Q: The target is the sensor of ECF-type sigma factor from Flavobacteriaceae.

Target sequence: MNINKYIATLGLLLFLTVASFAQDRPDREKIKALKVAFITERLDLSSKEAQLFWPIYNEHESNMEDIRVKEWSQVRYKIKKANTLSEQEADDLLGLYTSLEKEKQDSYKRLFNKLKNVLSSKKTLLLIQSEDDFKRKLMQMYRQKQRNN

Starting binder: SETFYDLLEEVLKAMKKNNMSYEQVQDYIKKNFPPEDAEALQPFFSEDTFDEMNELLDYFASDDGDDDDDFDDDFDDDDIDDFQLLLLFVFLDD

Backbone model:
């Protein structure tokens, strides 16, 4: 009886260590893979369109991620504490906020410029719609999963 | 950057796995990251941000049987940012 308990315990520990390594895959990569599948289907991308589209879109998304990191690290939590800021600090924060919004806009302008030779304008508009639809789809799937638990 | 999001995810996963308090998250960051990375992580795991994360998680945990959620406008899904999406995926994905 005690020998079986040790064998079961050792087996469980070994299984947990293997399962832990298998779970090291970034969830950010899982989210990106779901987005790739969603956009590819929504835009009905041909193989040739996909080969040209994805390097362009991924560059834009990488730039947007960098902008969002700056927004979080330098703006978002300070706005929540606006009452603790001096007028100069508030003015500087407004300037930074505005500059980050301009960077987002500039990133989309470059994206649309590069896509002119890859996608029709109708597909490019569908891309804009699909970005919002993807977030809503994930949230709907997530809420459904919560209800079934 | 993509590398920085890997650091965020690592902290979120450790936080979930060990059910960390705010103080435990701060200790974890100090112990496991170089000073440059630890400093960059602080705005995402400040006390106010930690409270926001718990409020978001509680919002989704409290939605536990209302089949009429098709009309749930209490939370604007269009305003959720990429960090909040990552948080939800890490904490509520089985």
């Amino acid at each position: 009886m005690n020998i079986n308990k040790y064998i079961a315990t050792l087996g469980l520990l070994l299984f947990l260590t293997v399962a832990s390594f298998a779970q090291d895959r970034p969830d950010r990569e899982k989210i990106k893979a779901l987005k790739v599948a969603f956009i590819t289907e929504r835009l009905d991308l041909s193989s040739k369109e996909a080969q040209l589209f994805w390097p362009i879109y991924n560059e834009h998304e990488s730039n947007m991620e960098d902008i969002r990191v700056k927004e979080w690290s330098q703006v978002r939590y300070k706005i929540k504490k606006a009452n603790t800021l001096s007028e100069q600090e508030a003015d500087d924060l407004l300037g930074l906020y505005t500059s980050l919004e301009k960077e987002k806009q500039d990133s989309y302008k470059r994206l649309f410029n590069k896509l002119k030779n890859v996608l029709s304008s109708k597909k490019t508009l569908l891309l804009i719609q699909s970005e919002d639809d993807f977030k809503r789809k994930l949230m709907q799937m997530y809420r459904q999963k919560q209800r079934n638990n | 950057s993509e590398t920085f999001y890997d650091l965020l995810e690592e902290v979120l996963k450790a936080m979930k796995k060990n059910n960390m308090s705010y103080e435990q998250v701060q200790d974890y960051i100090k112990k496991n990251f170089p000073p440059e990375d630890a400093e960059a992580l602080q705005p995402f795991f400040s006390e106010d941000t930690f409270d926001e994360m718990n409020e978001l998680l509680d919002y989704f945990a409290s939605d536990d049987g209302d089949d009429d959620d098709d009309f749930d406008d209490d939370f604007d899904d269009d305003d959720i940012d990429d960090f909040q999406l990552l948080l939800l995926f890490v904490f509520l994905d089985d």

Every structure and binding outcome here is computed, and none is measured.

What does Tyr5Thr, in the binder's first helix, do?

A: Predicted binding is reduced, so the starting design remains the baseline. An aromatic ring gives way to a small polar side chain, but neither design is placed reliably on the target, so contacts cannot explain the result.

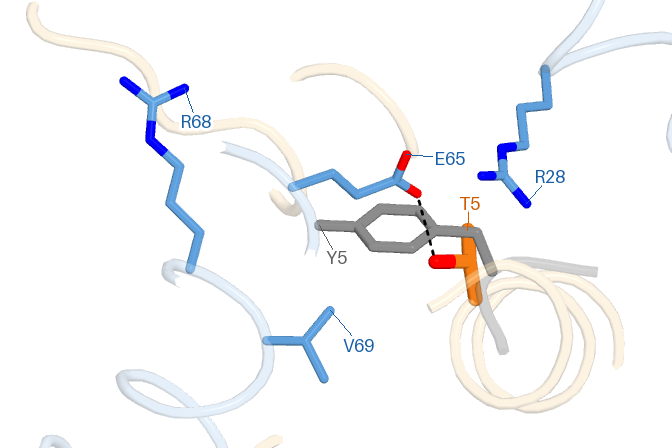
Tyr5Thr, with the old side chain gray, the new one orange, and target residues Arg28, Glu65, Arg68 and Val69 blue. In every panel, a dashed line is a polar contact in that particular model; a bond that most other predictions lack is treated as absent in the text.

Q: What about Asp77Phe, in a binder loop?

A: Predicted affinity increases, making this the baseline. The binder now docks convincingly, with Phe77 against target Lys135, Arg136 and Met139 and a backbone hydrogen bond to Lys135. The ring probably suits methionine and the hydrocarbon stems of the basic residues.

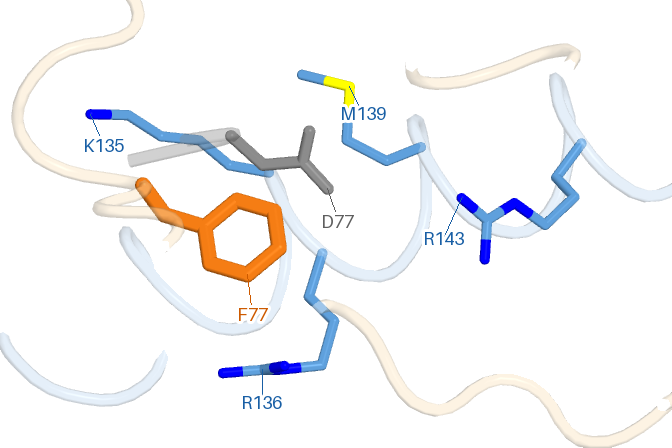
Asp77Phe with target Lys135, Arg136, Met139 and Arg143.

Q: And Phe44Tyr, in helix 3?

A: Predicted binding is essentially unchanged, and Phe44 stays. Phenylalanine touches target Trp72 and Ser73, while tyrosine touches only Trp72. The shared aromatic contact may be what matters.

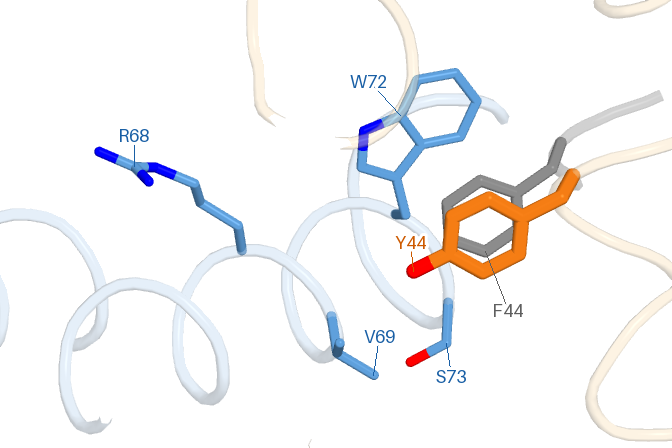
Phe44Tyr with target Trp72 and Ser73.

Q: How do Asp66Glu, Leu86Phe and Asp93Met fare together?

A: Predicted affinity decreases sharply, and they are dropped. In the baseline, Asp66 makes a backbone hydrogen bond to target Arg147, Leu86 rests against target Asp27 and Arg28, and Asp93 lies near Asp27. The mutant has no reliable placement, and no single mutation can be blamed.

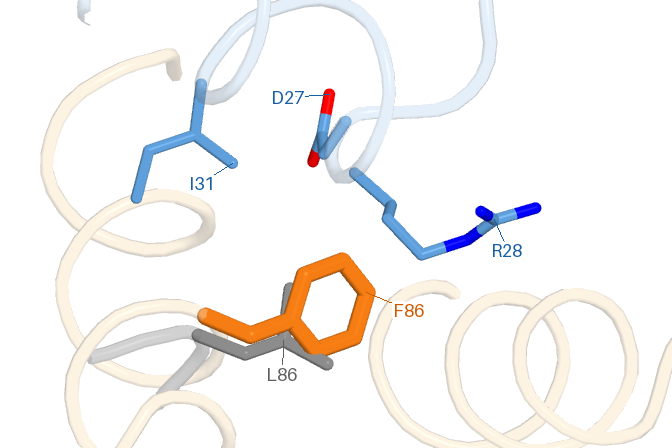
Leu86Phe with target Asp27, Arg28 and Ile31.

Q: What does Leu8Ile do in helix 1?

A: It scores level with the baseline and is not kept. Neither isomer consistently touches the target. Elsewhere, binder Ser1 and Ser46 gain contacts while Asp48 loses a salt bridge to target Lys81.

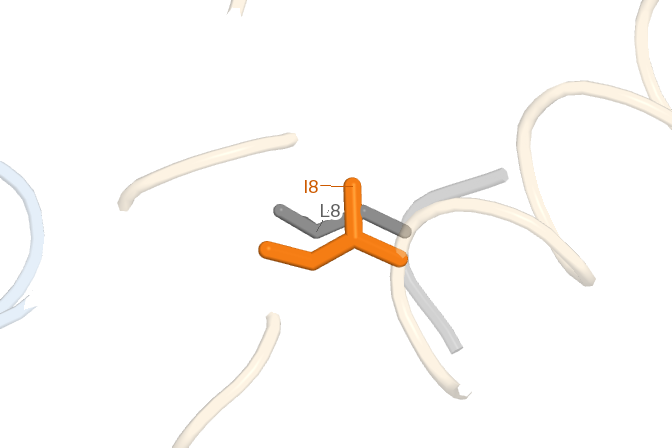
Leu8Ile, with no target residue close enough to draw.

Q: And its neighbor, Glu9Tyr?

A: This is expected to hurt binding, so Glu9 stays. Tyrosine removes a like-charge pairing with target Asp27 and hydrogen-bonds to it, but loses contact with target Pro26. Binder Thr49 and Leu86 also lose packing, so the losses may outweigh the charge relief.

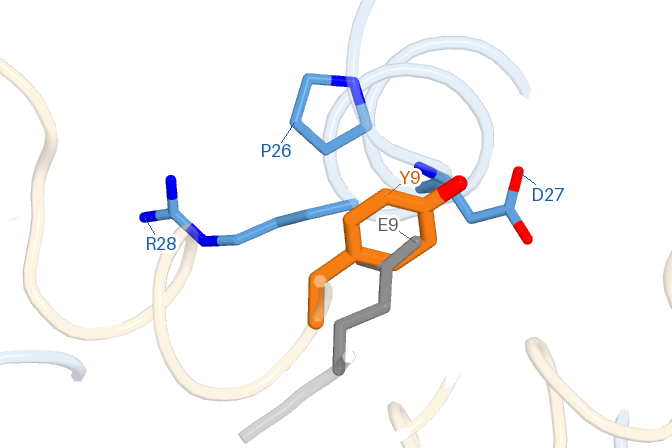
Glu9Tyr with target Pro26, Asp27 and Arg28.

Q: What happens with Asp78Ser, in the loop?

A: Predicted binding is improved, and Ser78 joins the baseline. Aspartate sits near target Asp132, another negative charge, whereas serine makes a backbone hydrogen bond to it. Relief of repulsion is a likely reason.

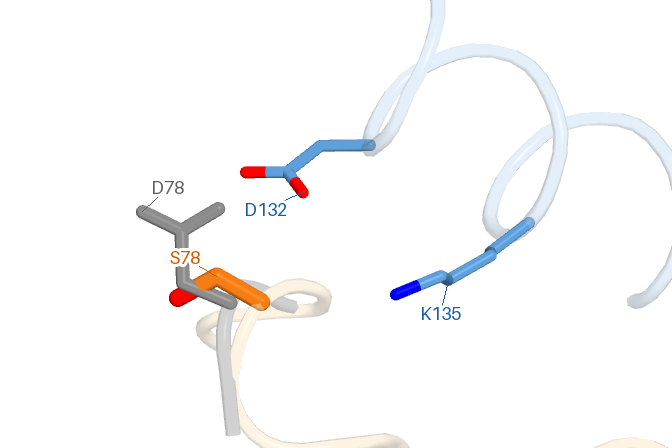
Asp78Ser with target Asp132 and Lys135.

Q: How about Leu8Ile with Leu88Val and Phe89Tyr?

A: The mutant scores above the baseline, and all three carry forward. In helix 5, Val88 keeps leucine's contact with target Met139 and adds Tyr142. Tyr89 retains target Asp27, Lys30 and Ile31 but loses Leu138, while Ile8 still has no stable partner. Binder Leu57 and Phe60 also meet Tyr142, so better enclosure of that ring may explain the joint gain.

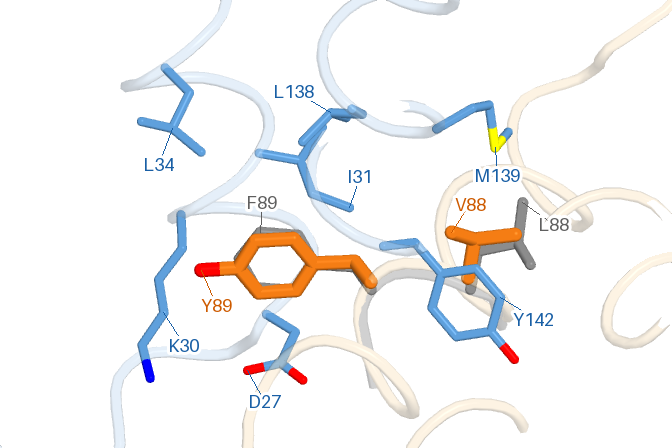
Leu88Val and Phe89Tyr with target Asp27, Lys30, Ile31, Met139 and Tyr142.

Q: And Ala40Leu, Phe91Leu and Leu92Ile?

A: Predicted affinity holds steady, and none is adopted. Position 40 makes no lasting contact either way. Leu91 settles against target Tyr142, which Phe91 only grazes. Ile92 keeps target Met141 and Tyr142 and a backbone hydrogen bond to Lys145, but loses its packing against that lysine.

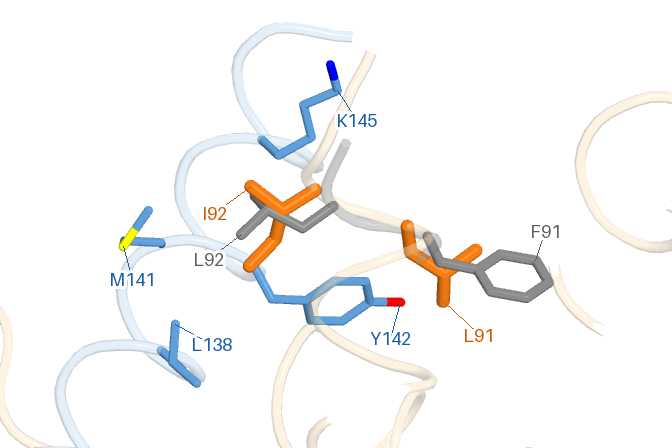
Phe91Leu and Leu92Ile with target Met141, Tyr142 and Lys145.

Q: What about Phe4Trp, Tyr89Phe and Phe91Leu?

A: Predicted binding is reduced, so the baseline stands. Trp4 touches target Val69 as phenylalanine does, Phe89 adds target Leu34, and Leu91 engages target Tyr142 and Lys145. Binder Ile80 loses packing against target Lys135, but the contacts give no clear explanation.

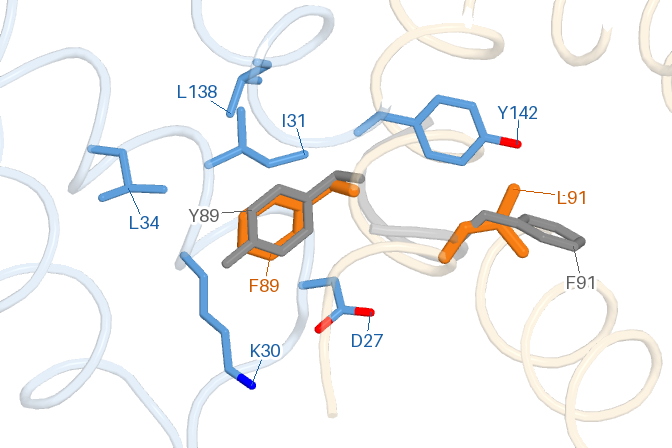
Tyr89Phe and Phe91Leu with target Asp27, Lys30, Ile31, Leu34 and Tyr142.

Q: How do Phe4Pro, Phe44Tyr and Leu92Ile do?

A: Together they are expected to help binding, and they form the new baseline. Pro4 keeps target Val69, and Tyr44 keeps target Trp72 without Ser73. Ile92 trades target Lys145 for Leu138, alongside Met141 and Tyr142. Proline is often tolerated near a helix's start, and isoleucine may suit that nonpolar patch, but no mutation earns the credit alone.

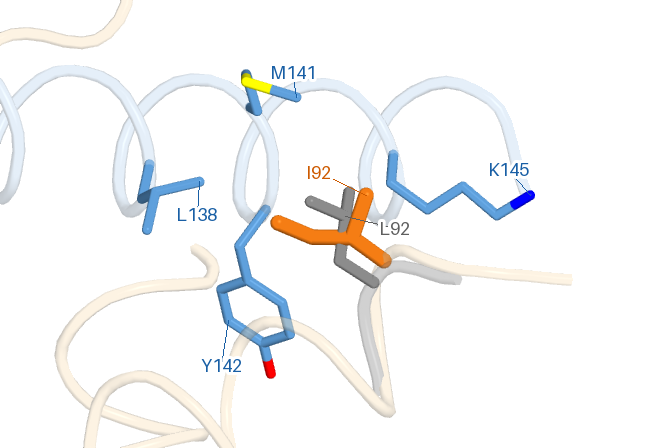
Leu92Ile with target Leu138, Met141, Tyr142 and Lys145.

Q: And Asp68Tyr, Asp82Ser and Leu86Ala?

A: This mutant scores far below the baseline and is discarded. Beforehand, Asp68 skims target Arg147, Asp82 lies near target Glu65, and Leu86 touches target Asp27. Afterward, the docking is uncertain. Both mutants that replace Leu86 lose their placement, which suggests it matters, though each carries other mutations.

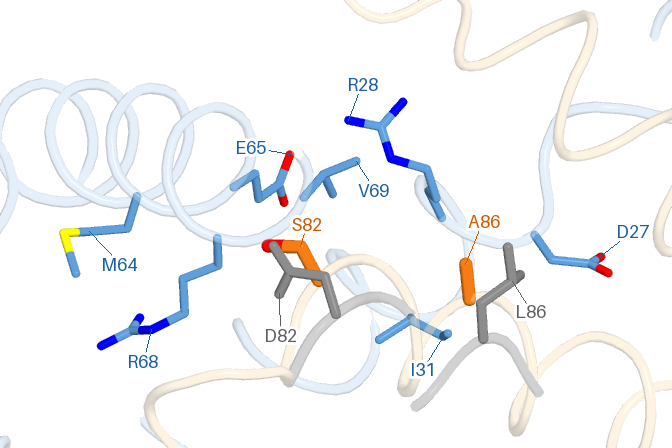
Asp82Ser and Leu86Ala with target Asp27, Arg28, Ile31 and Glu65.

Q: What does Ala40Leu do alone?

A: Predicted binding is unchanged, and Ala40 remains. Neither side chain at this helix 3 position steadily reaches the target, so the added bulk presumably has little to grip.

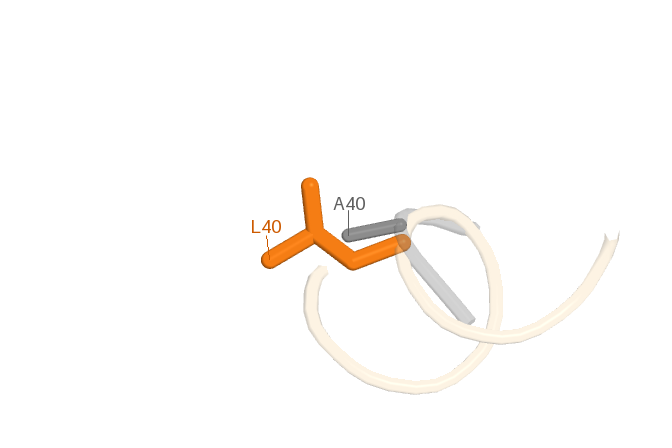
Ala40Leu, with no target residue near enough to show.

Q: And Phe71Leu, in the loop?

A: It scores about the same, so Phe71 stays. Both side chains lie against target Met139, Gln140 and Arg143, suggesting that nonpolar bulk is enough here without a ring.

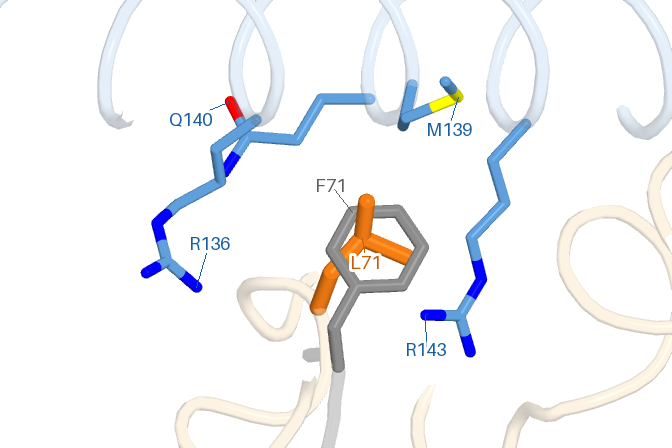
Phe71Leu with target Met139, Gln140 and Arg143.

Q: What about Pro43Ile, Ser78Thr and Val88Met?

A: Predicted binding is greatly reduced, and none is kept. In the baseline, Pro43 meets target Ser73 and Tyr77, Ser78 brushes target Asp132 and Lys135, and Val88 meets target Met139 and Tyr142. The mutant cannot be placed with confidence. Each replacement is larger, so crowding is possible, but its source is unresolved.

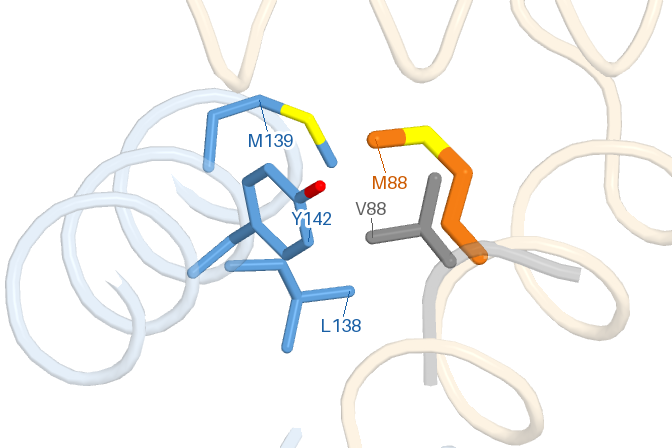
Val88Met with target Leu138, Met139 and Tyr142.

Q: How does Asp73Glu fare?

A: Predicted affinity hardly moves, and Asp73 is retained. This loop position keeps its charge and has no consistent target partner either way. Binder Thr3 gains contact with target Glu65 and Val69, to no evident benefit.

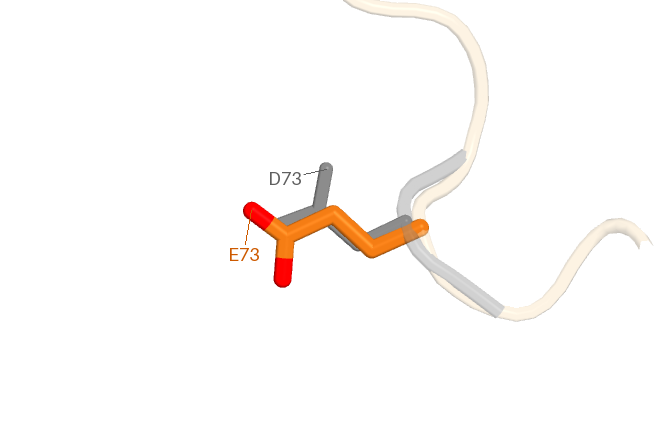
Asp73Glu, with no target residue within drawing range.

Q: And Glu9Tyr with Pro43Val and Ile80Met?

A: Predicted affinity decreases steeply, leaving the baseline in place. Each position sheds a target partner: Tyr9 loses Pro26, Val43 loses Ser73, and Met80 loses both packing and a backbone hydrogen bond with Lys135. Binder Thr49 also lets go of target Trp72 and Arg76. Glu9Tyr is unfavorable alone on an earlier baseline, so it probably contributes.

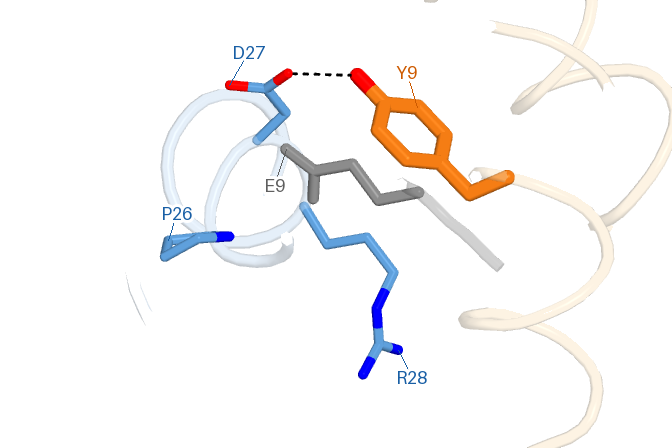
Glu9Tyr with target Pro26, Asp27 and Arg28.

Q: What about Pro4Ala, Glu52Tyr and Phe77Ile?

A: They are expected to hurt binding badly and are not adopted. Ala4 scarcely reaches target Val69. In helix 4, Tyr52 forfeits glutamate's salt bridges to target Arg76 and Lys80. Ile77 loses target Met139 and the backbone hydrogen bond to Lys135. Lost charge pairing and thinner packing are both plausible causes.

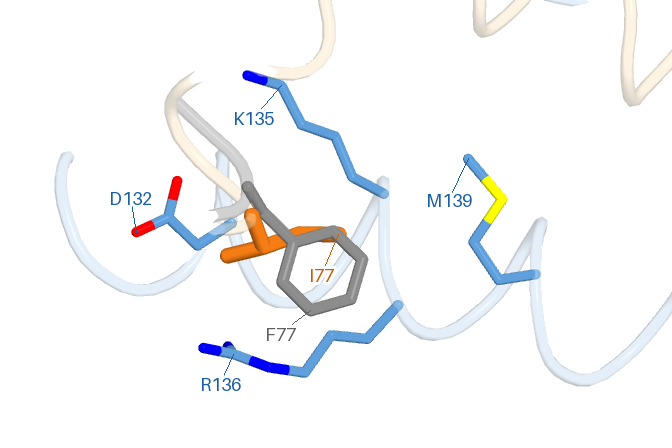
Phe77Ile with target Asp132, Lys135, Arg136 and Met139.

Q: Which design is best overall?

A: The baseline carrying Phe4Pro, Leu8Ile, Phe44Tyr, Asp77Phe, Asp78Ser, Leu88Val, Phe89Tyr and Leu92Ile. It scores far above the start, with a confidently predicted interface.

Final binder: SETPYDLIEEVLKAMKKNNMSYEQVQDYIKKNFPPEDAEALQPYFSEDTFDEMNELLDYFASDDGDDDDDFDDDFDFSDIDDFQLLLVYVFIDD

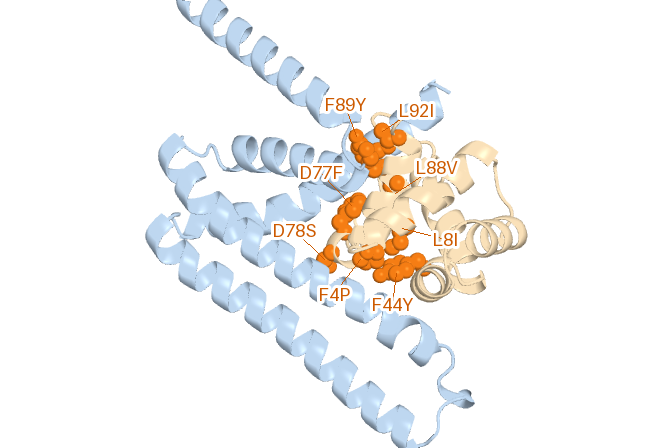
The final complex, with the target pale blue, the binder pale orange and mutated side chains as orange spheres.

Q: What does this target want from a binder?

A: The predictions favor nonpolar cover along the target helix bearing Lys135, Met139 and Tyr142. The clearest evidence supports an aromatic ring at binder position 77 and a small, neutral serine at 78, near target Asp132. Binder Phe60, Ile80, Val88 and Ile92 extend that cover, and position 71 accepts phenylalanine or leucine.

Elsewhere, the modelled interface uses a ring at binder position 44 against target Trp72, and acidic Glu52 opposite target Arg76 and Lys80. Binder Tyr5 lies against target Arg28, Glu65 and Val69, while binder Glu9, Leu86 and Tyr89 gather around target Asp27.

The predictions disfavor aspartate at binder positions 77 and 78, threonine at 5 and tyrosine at 9. Replacing Pro43, Glu52 or Leu86 also looks risky, though that evidence comes only from combined mutations. Single mutations at positions without steady contact, namely 8, 40 and 73, leave predicted binding about the same.